The surface this binder covers is a loop and the neighbouring helices of a DinB-like domain-containing protein from Flavobacteriaceae, where charged side chains lie among small hydrophobic patches. The binder is a 69-residue minibinder with three helices.

Target sequence, possibly one domain of the protein: MEYTFDICLKNRHLLERFIKSHTLEELNKIPDGFNNNIIWNIGHSIATQQLLTYGLSGLTPSVSMEFINSYKKGTKPERDVTQEEVCLMHEMLFDTLKTLQRDYKAGIFKDFKEYTLSTTGGTLSKVEHGLDFNNFHEGLHLGCIIQLSKLVKD

Starting binder: GIDLSEFFSSVSKNPEIQKKIIKDSLYNKEMRLKQYKKRLSPEEYKEYKEYMEEKMEKLRELLKKLENQ

This is the structural model for those sequences.
Amino acid sequence: MEYTFDICLKNRHLLERFIKSHTLEELNKIPDGFNNNIIWNIGHSIATQQLLTYGLSGLTPSVSMEFINSYKKGTKPERDVTQEEVCLMHEMLFDTLKTLQRDYKAGIFKDFKEYTLSTTGGTLSKVEHGLDFNNFHEGLHLGCIIQLSKLVKD
Amino acid sequence: GIDLSEFFSSVSKNPEIQKKIIKDSLYNKEMRLKQYKKRLSPEEYKEYKEYMEEKMEKLRELLKKLENQ
Repeated sequence: MEYTFDICLKNRHLLERFIKSHTLEELNKIPDGFNNNIIWNIGHSIATQQLLTYGLSGLTPSVSMEFINSYKKGTKPERDVTQEEVCLMHEMLFDTLKTLQRDYKAGIFKDFKEYTLSTTGGTLSKVEHGLDFNNFHEGLHLGCIIQLSKLVKD
Repeated sequence: GIDLSEFFSSVSKNPEIQKKIIKDSLYNKEMRLKQYKKRLSPEEYKEYKEYMEEKMEKLRELLKKLENQ
């Protein structure tokens, strides 16, 4: 799993670049024809990793349930996020991964609930499957962010 | 961002917002520690508990300072 965690870390640095290179207004903008924005895709990447690991293992996530419920599958931006919320999310990019890696090494992820992905039809039966799928999923949302960035920078 | 006091000040100047974030973080860590006790051996849990309690103590000290303002 060392390489899987390294890929995730590199993706989190790419997400960080978008936070650092966009204004609060740009992070919040929903371009015409879209249902979400850059900052939602970043929050969604964090929330989904938590659900694929802690959630499917019957464990409390390392972020608040309020955050999870704001960014999980099926949500959309309902208001602009504040600069304070962006700063917290920036910390979460790395704190969640550091915590997850320590918890994985500690052997905490037991009793994993089998889950069939709506995206690929694949079945997750252990936390390592959730970690591997998460890298794919974060890559999809990074692609969304790249396109959104082009539209909001115009 | 390793300095907790500096971090929370950079997030918001409002001490009520800072206190809420700290309390939420403490609650989260306490709940997870209870779950981990059930899933880890006593030896594994001791090591993890020491790690987590260090993080919680720093948060409690900061919360106490904010509550005394």

All structures and binding outcomes here are computed predictions, and none comes from an experiment. Each variant mutates the reference, meaning the best binder so far.

## Variant 1: V11K/Y36F

Binder Val11 rests against target Glu84 and Leu88. Binder Tyr36 touches target Ile108 and hydrogen-bonds to Asp103. Is V11K/Y36F predicted to bind less well than the starting design?

No, it is predicted to bind better, and it becomes the reference. Lys11 now meets target Cys87, as does binder Phe7, which leaves Glu91. Phe36 keeps the ring's packing without the hydrogen bond, so the hydroxyl seems dispensable, though neither mutation can be credited alone.

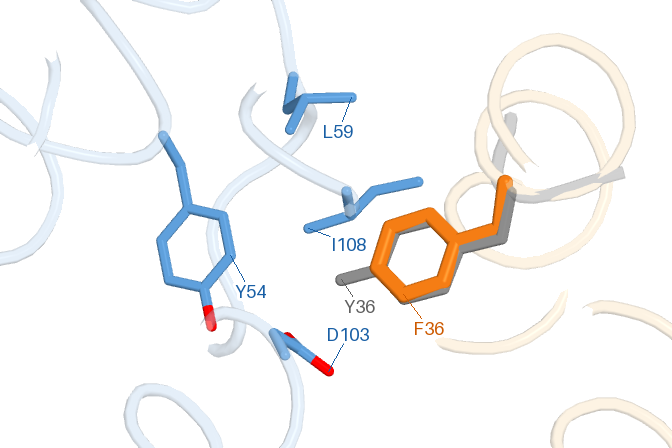
Y36F beside target Leu59, Asp103 and Ile108, with the old side chain gray, the new one orange and target residues blue. Here and below, any dashes link polar atoms that lie close in one sampled model; only those that persist from model to model count as bonds in the text.

## Variant 2: I2F/F36E

Binder Ile2 touches target Glu91 and bonds through its backbone to Asp95, while binder Phe36 covers target Asp103 and Ile108. What is the call on I2F/F36E: keep, cut or indifferent?

Cut; predicted binding worsens sharply. No reliable bound structure emerges. A carboxylate beside target Asp103 plausibly trades packing for repulsion, although I2F may contribute.

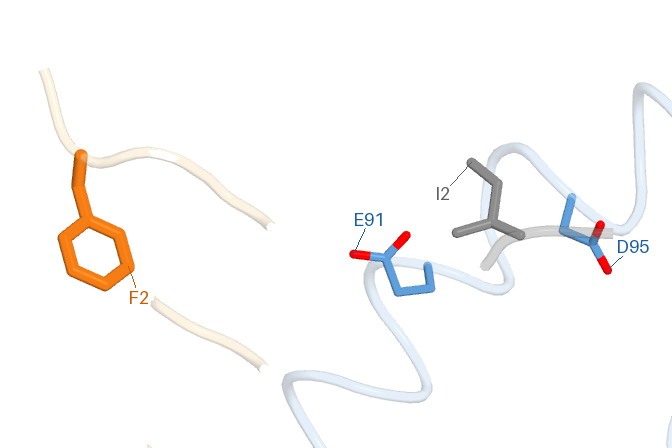
I2F, laid onto the reference pose, near target Glu91 and Asp95.

## Variant 3: K13Q/L40R

In the binder's loops, the Lys13 backbone bonds to target Glu84, and Leu40 leans on target Ile108. Would K13Q/L40R be expected to raise or lower binding?

Lower it, most likely by a lot. The binder's placement becomes uncertain. Glutamine could still make a backbone bond, so suspicion falls more on putting charged arginine at a hydrophobic contact.

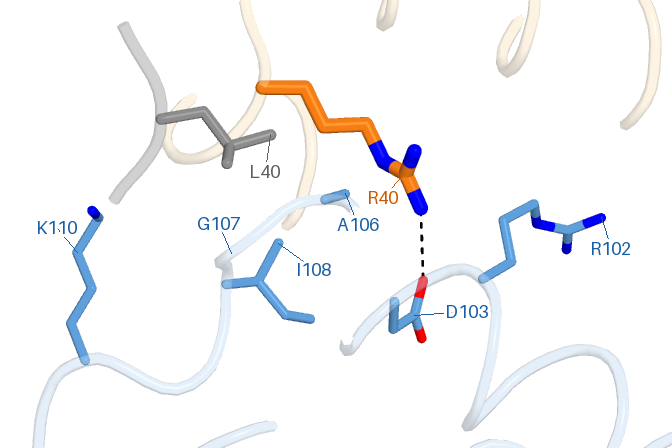
L40R with target Arg102, Ile108 and Lys110.

## Variant 4: R32A/Q35Y

Binder Arg32 forms a salt bridge with target Asp103 and bonds to the Thr60 backbone. Binder Gln35 bonds to both backbone and side chain of that threonine. Would R32A/Q35Y be preferred over the reference?

No, the reference is predicted to bind far better. The variant has no dependable pose. Alanine cannot span the target's loop and helix, and tyrosine cannot mimic a slim amide, so either loss could be responsible.

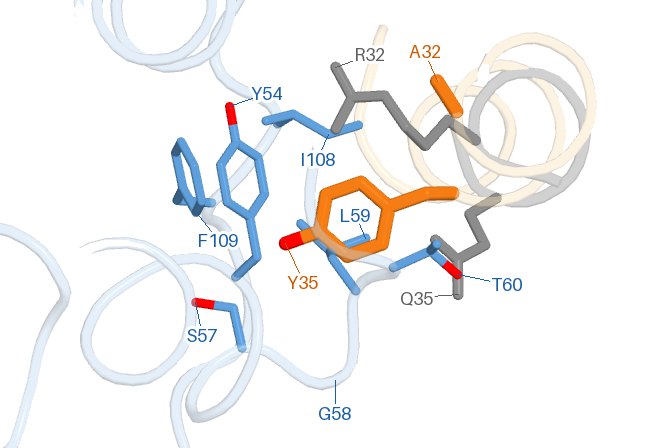
R32A/Q35Y, laid onto the reference pose, near target Gly58, Leu59 and Thr60.

## Variant 5: N28H

On the binder's second helix, Asn28 hydrogen-bonds to the backbone of target Pro61 and Val63. Would N28H count as an affinity-maturing change?

No, it severely erodes predicted affinity. This mutation alone leaves the complex unresolved. Asparagine's amide can donate and accept hydrogen bonds at a spacing suited to exposed backbone, and the larger histidine ring probably cannot match that geometry.

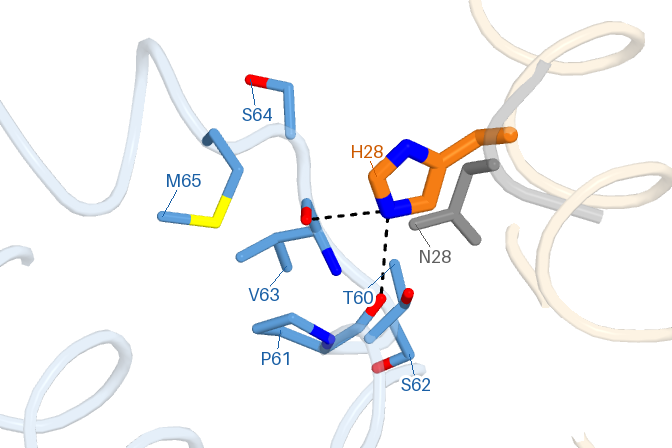
N28H beside the target stretch from Thr60 to Met65.

## Variant 6: I17V/L40K

Binder Ile17, on the second helix, grazes target Glu84, and binder Leu40 sits against target Ile108. Is I17V/L40K predicted to bind less well than the reference?

Yes, far less well, with no trustworthy placement. Trimming a marginal contact seems the milder change, which again points to a charge at position 40, without proving it.

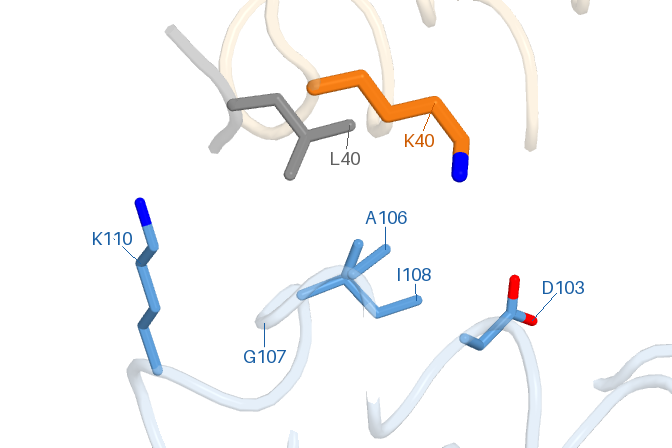
L40K near target Ala106, Ile108 and Lys110.

## Variant 7: E47D

Binder Glu47, on the third helix, has no lasting contact with the target. Is E47D one to keep, one to cut, or indifferent?

Indifferent; predicted binding is about flat, and the reference stays. Asp47 finds no steady partner either, which probably explains why shortening the acid matters little. Elsewhere, the backbone bond from binder Lys13 to target Glu84 disappears at no evident cost.

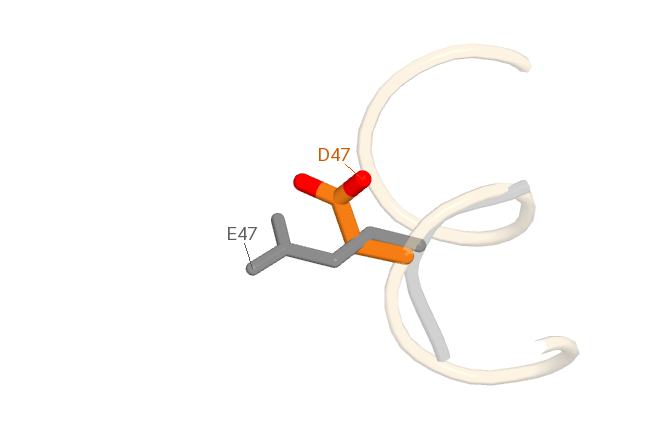
E47D, with no target residue close enough to draw.

## Variant 8: I21M/Y48I

Binder Ile21 just reaches target Leu88, and binder Tyr48 hydrogen-bonds to target Asp103. Should I21M/Y48I be expected to raise or lower binding?

Neither; predicted binding is about unchanged, so the reference stands. Met21 settles against target Leu88, while Ile48 only brushes Arg102, Asp103 and Ala106. Tyrosine's bond goes, along with some backbone bonds elsewhere. Either added packing offsets these losses or neither mutation matters much.

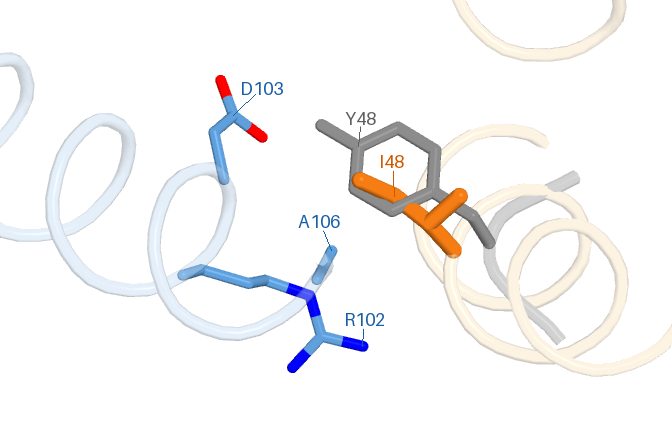
Y48I with target Arg102, Asp103 and Ala106.

## Variant 9: F7Y/R32A

Binder Phe7 lies on target Cys87 and Leu88, while binder Arg32 links target Thr60 and Asp103. Would F7Y/R32A be preferred for engaging the target?

No, modelled binding is far stronger for the reference. No convincing complex forms. Both variants containing R32A fare badly, suggesting that the arginine matters, although a new hydroxyl against a hydrophobic patch could also hurt.

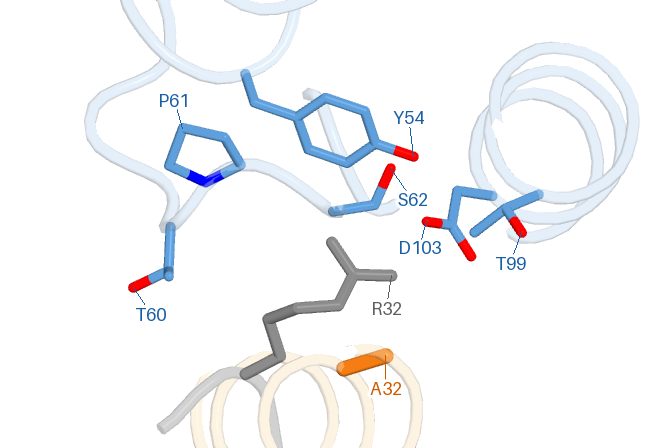
R32A near target Thr60, Ser62 and Asp103.

## Variant 10: F7L/Y48E

Binder Phe7 contacts target Cys87 and Leu88 from the first helix, and binder Tyr48 bonds to target Asp103 from the third. Would F7L/Y48E mature affinity?

Yes, predicted affinity rises greatly, and this becomes the reference. Leu7 fits against target Cys87, His90 and Glu91. Binder Leu4 gains packing on target Cys87 and Glu91, and binder Phe8 on Glu84. Glu48 forms a salt bridge with target Arg102, despite the like charge of Asp103 nearby. The smaller leucine may let the first helix seat more closely, but the two mutations' effects cannot be separated.

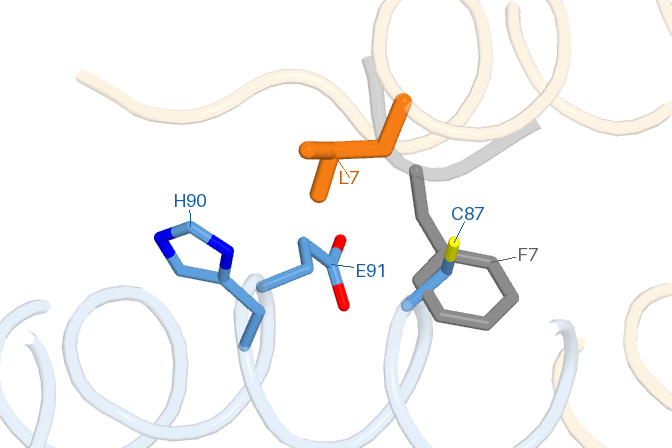
F7L, with the old binder laid onto the new pose, beside target Cys87, His90 and Glu91.

## Variant 11: L4V/N28Y

Binder Leu4 touches target Cys87 and Glu91, and binder Asn28 holds the backbone of target Pro61 and Val63. Is L4V/N28Y predicted to bind less well than the reference?

Yes, much less well. Its position on the target is uncertain. As with histidine, a ring at position 28 probably disrupts the paired backbone bonds, and the shorter valine may lose packing too.

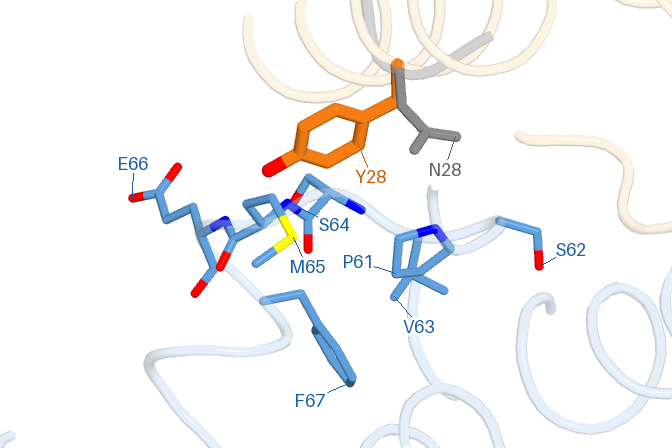
N28Y, laid onto the reference pose, along target Pro61 to Phe67.

## Variant 12: K11R/L40E

Binder Lys11 now lies against target Gln83, and binder Leu40 against target Ile108. Keep, cut or indifferent for K11R/L40E?

Cut; computed binding drops steeply, leaving no reliable pose. K11R conserves charge, so L40E is the likelier cause. With both charge signs faring poorly at position 40, lost hydrophobic contact is the simplest inference.

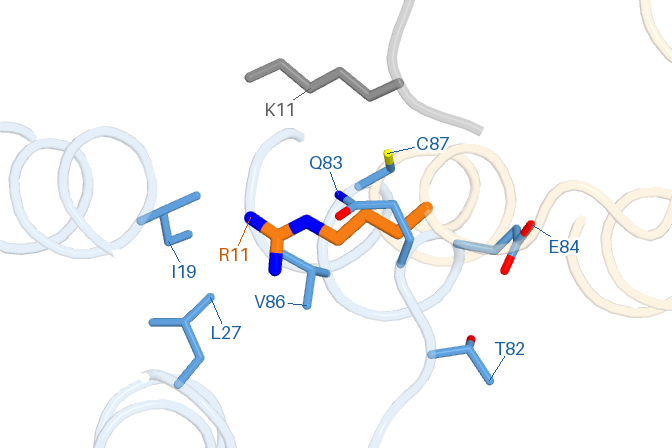
K11R, laid onto the reference pose, near target Gln83, Glu84 and Cys87.

## Variant 13: I21A/L40H

Binder Ile21 now rests on target Glu84 and Leu88, while binder Leu40 meets target Ile108. Would I21A/L40H be expected to raise or lower binding?

Lower it, most likely by a wide margin. There is no firm structure to inspect. Alanine removes bulk that isoleucine and methionine both supply, and histidine is more polar than leucine, so two hydrophobic contacts may weaken together.

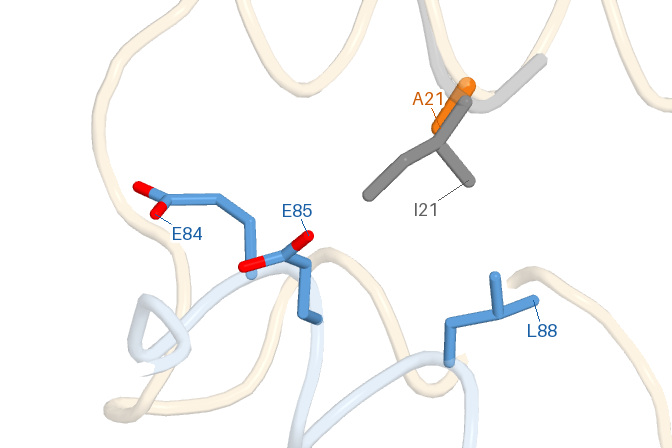
I21A, laid onto the reference pose, with target Glu84, Glu85 and Leu88.

## Variant 14: L7V/Q35Y

Binder Leu7 nestles among target Cys87, His90 and Glu91, and binder Gln35 bonds to target Gly58 and Thr60. Would L7V/Q35Y be preferred over the reference?

No, the reference is expected to bind far better. The variant cannot be placed with confidence. Q35Y again accompanies a large loss, consistent with the target loop needing an amide, but valine's shorter reach and weaker helix preference could also contribute.

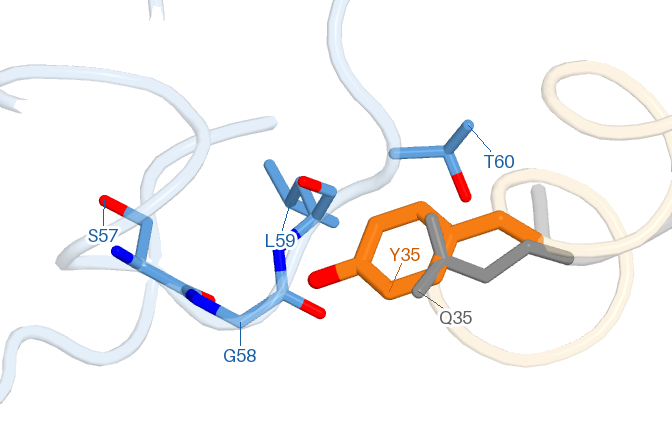
Q35Y, laid onto the reference pose, beside target Ser57 to Thr60.

## Variant 15: S12D/M31L

Binder Ser12, in a loop, hydrogen-bonds to target Glu84, while binder Met31 skims target Thr60. Is S12D/M31L an affinity-maturing change?

No, it erodes predicted affinity heavily. Leu31 still skims the threonine, but Asp12 has no steady contact, and binder Leu4, Leu7 and Phe8 each lose some packing. Repulsion between the new aspartate and target Glu84 plausibly loosens the first helix.

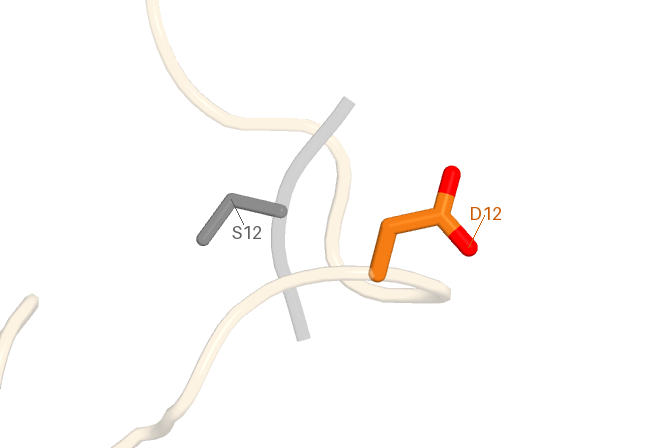
S12D, with the old binder laid onto the new pose and no target residue close enough to draw.

## Variant 16: L4Y

Binder Leu4 sits against target Cys87 and Glu91. Is L4Y predicted to bind less well than the reference?

Yes, far less well. Tyr4 only grazes target Leu88 and Glu91. Binder Leu7 loses target His90, and binder Phe8 loses target Glu84 and Cys87. The ring seems too bulky for this spot, pushing its neighbours away from the surface.

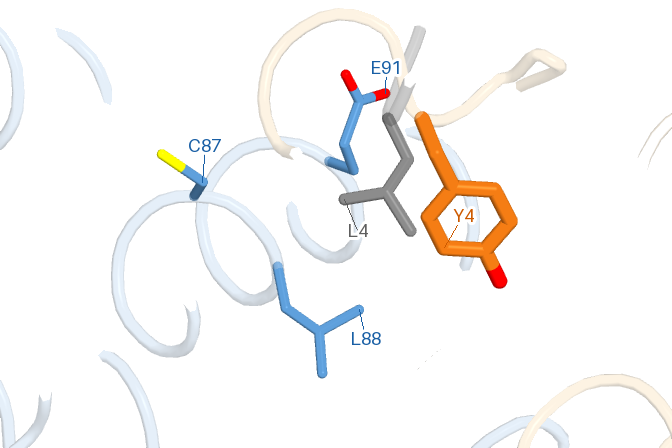
L4Y with target Cys87, Leu88 and Glu91.

## Variant 17: K20R/R32Q

Binder Lys20 pairs with target Glu66. Binder Arg32 pairs with target Asp103 while bonding to the Thr60 backbone. What is the call on K20R/R32Q: keep, cut or indifferent?

Cut; predicted binding is far worse, and no clear pose remains. Position 20 keeps its charge, whereas glutamine at 32 is shorter and neutral, so the missing salt bridge to target Asp103 is the likelier explanation.

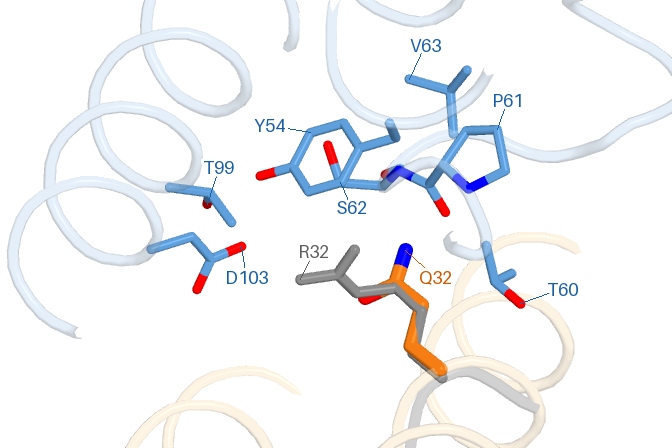
R32Q, laid onto the reference pose, near target Thr60, Ser62 and Asp103.

## Variant 18: I2K

Near the binder's N-terminus, Ile2 lies against target His90, Glu91 and Phe94. Would I2K be expected to raise or lower binding?

Raise it, most likely, and this variant becomes the reference. Lys2 only brushes target Glu91, which gains a hydrogen bond with the backbone of binder Leu4. Binder Glu48 loses its salt bridge to target Arg102. A positive charge may suit this acidic neighbourhood, but the contacts do not clearly explain the gain.

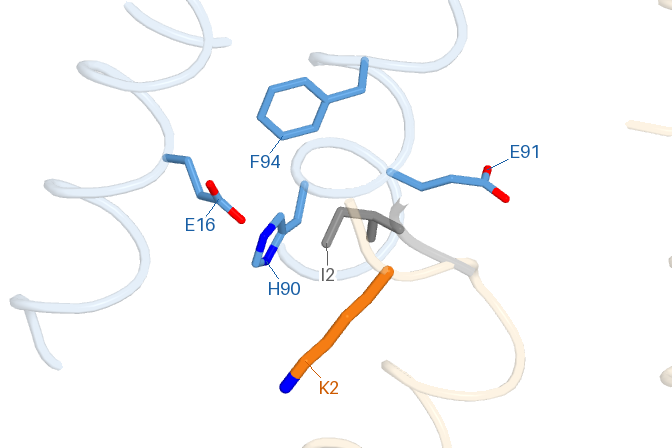
I2K beside target His90, Glu91 and Phe94.

## Variant 19: N28H/R32I

Binder Asn28 bonds to the backbone of target Pro61 and Val63, and binder Arg32 connects target Thr60 with Asp103. Would N28H/R32I be preferred over the reference?

No, the reference is predicted to bind far better. The variant yields no credible complex. N28H is already damaging alone in an earlier reference, so the cost of R32I is unknown, although isoleucine can make neither of arginine's polar interactions.

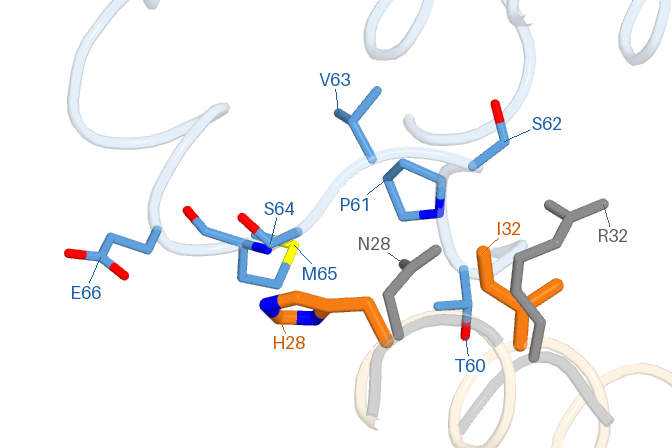
N28H/R32I, laid onto the reference pose, along target Thr60 to Glu66.

## What this target wants

The best design overall is variant 18, which carries I2K/F7L/V11K/Y36F/Y48E and is predicted to bind far better than the start, with a confidently modelled interface.

Final binder: GKDLSELFSSKSKNPEIQKKIIKDSLYNKEMRLKQFKKRLSPEEYKEEKEYMEEKMEKLRELLKKLENQ

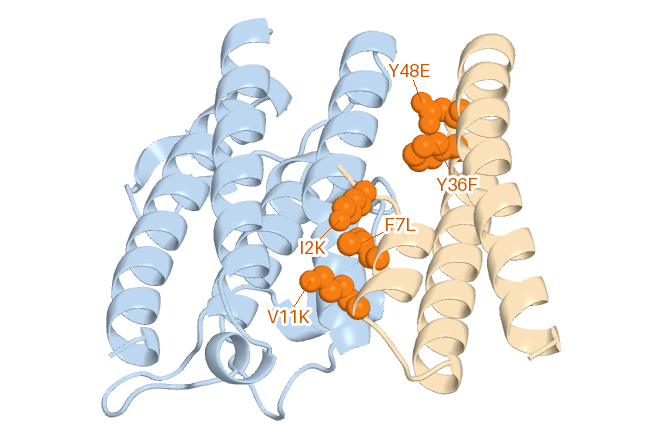
The final complex, with the target pale blue, the binder pale orange and side chains that differ from the start as orange spheres.

The predictions favor a second helix that offers precise polar groups to the target loop: binder Asn28 for the Pro61 and Val63 backbone, Gln35 for Gly58 and Thr60, and Arg32 to bridge Thr60 and Asp103. Every variant altering these fares much worse, though only Asn28 is tested alone.

On either side, they favor well-fitted hydrophobic side chains. Binder Leu4 and Leu7, supported by Phe8, cover the target helix around Cys87. Isoleucine or methionine at binder position 21 meets target Leu88, and binder Phe36 and Leu40 cover target Ile108. Near target Glu91 and Glu84, they favor binder Lys2 and Ser12 respectively. Binder positions 47 and 48 appear more tolerant.

The predictions argue most directly against tyrosine at binder position 4 and histidine at 28. On the weaker evidence of paired mutations, they also discourage acids at 12 or 36, alanine at 21, tyrosine at 28 or 35, charged or polar residues at 40, and giving up Arg32.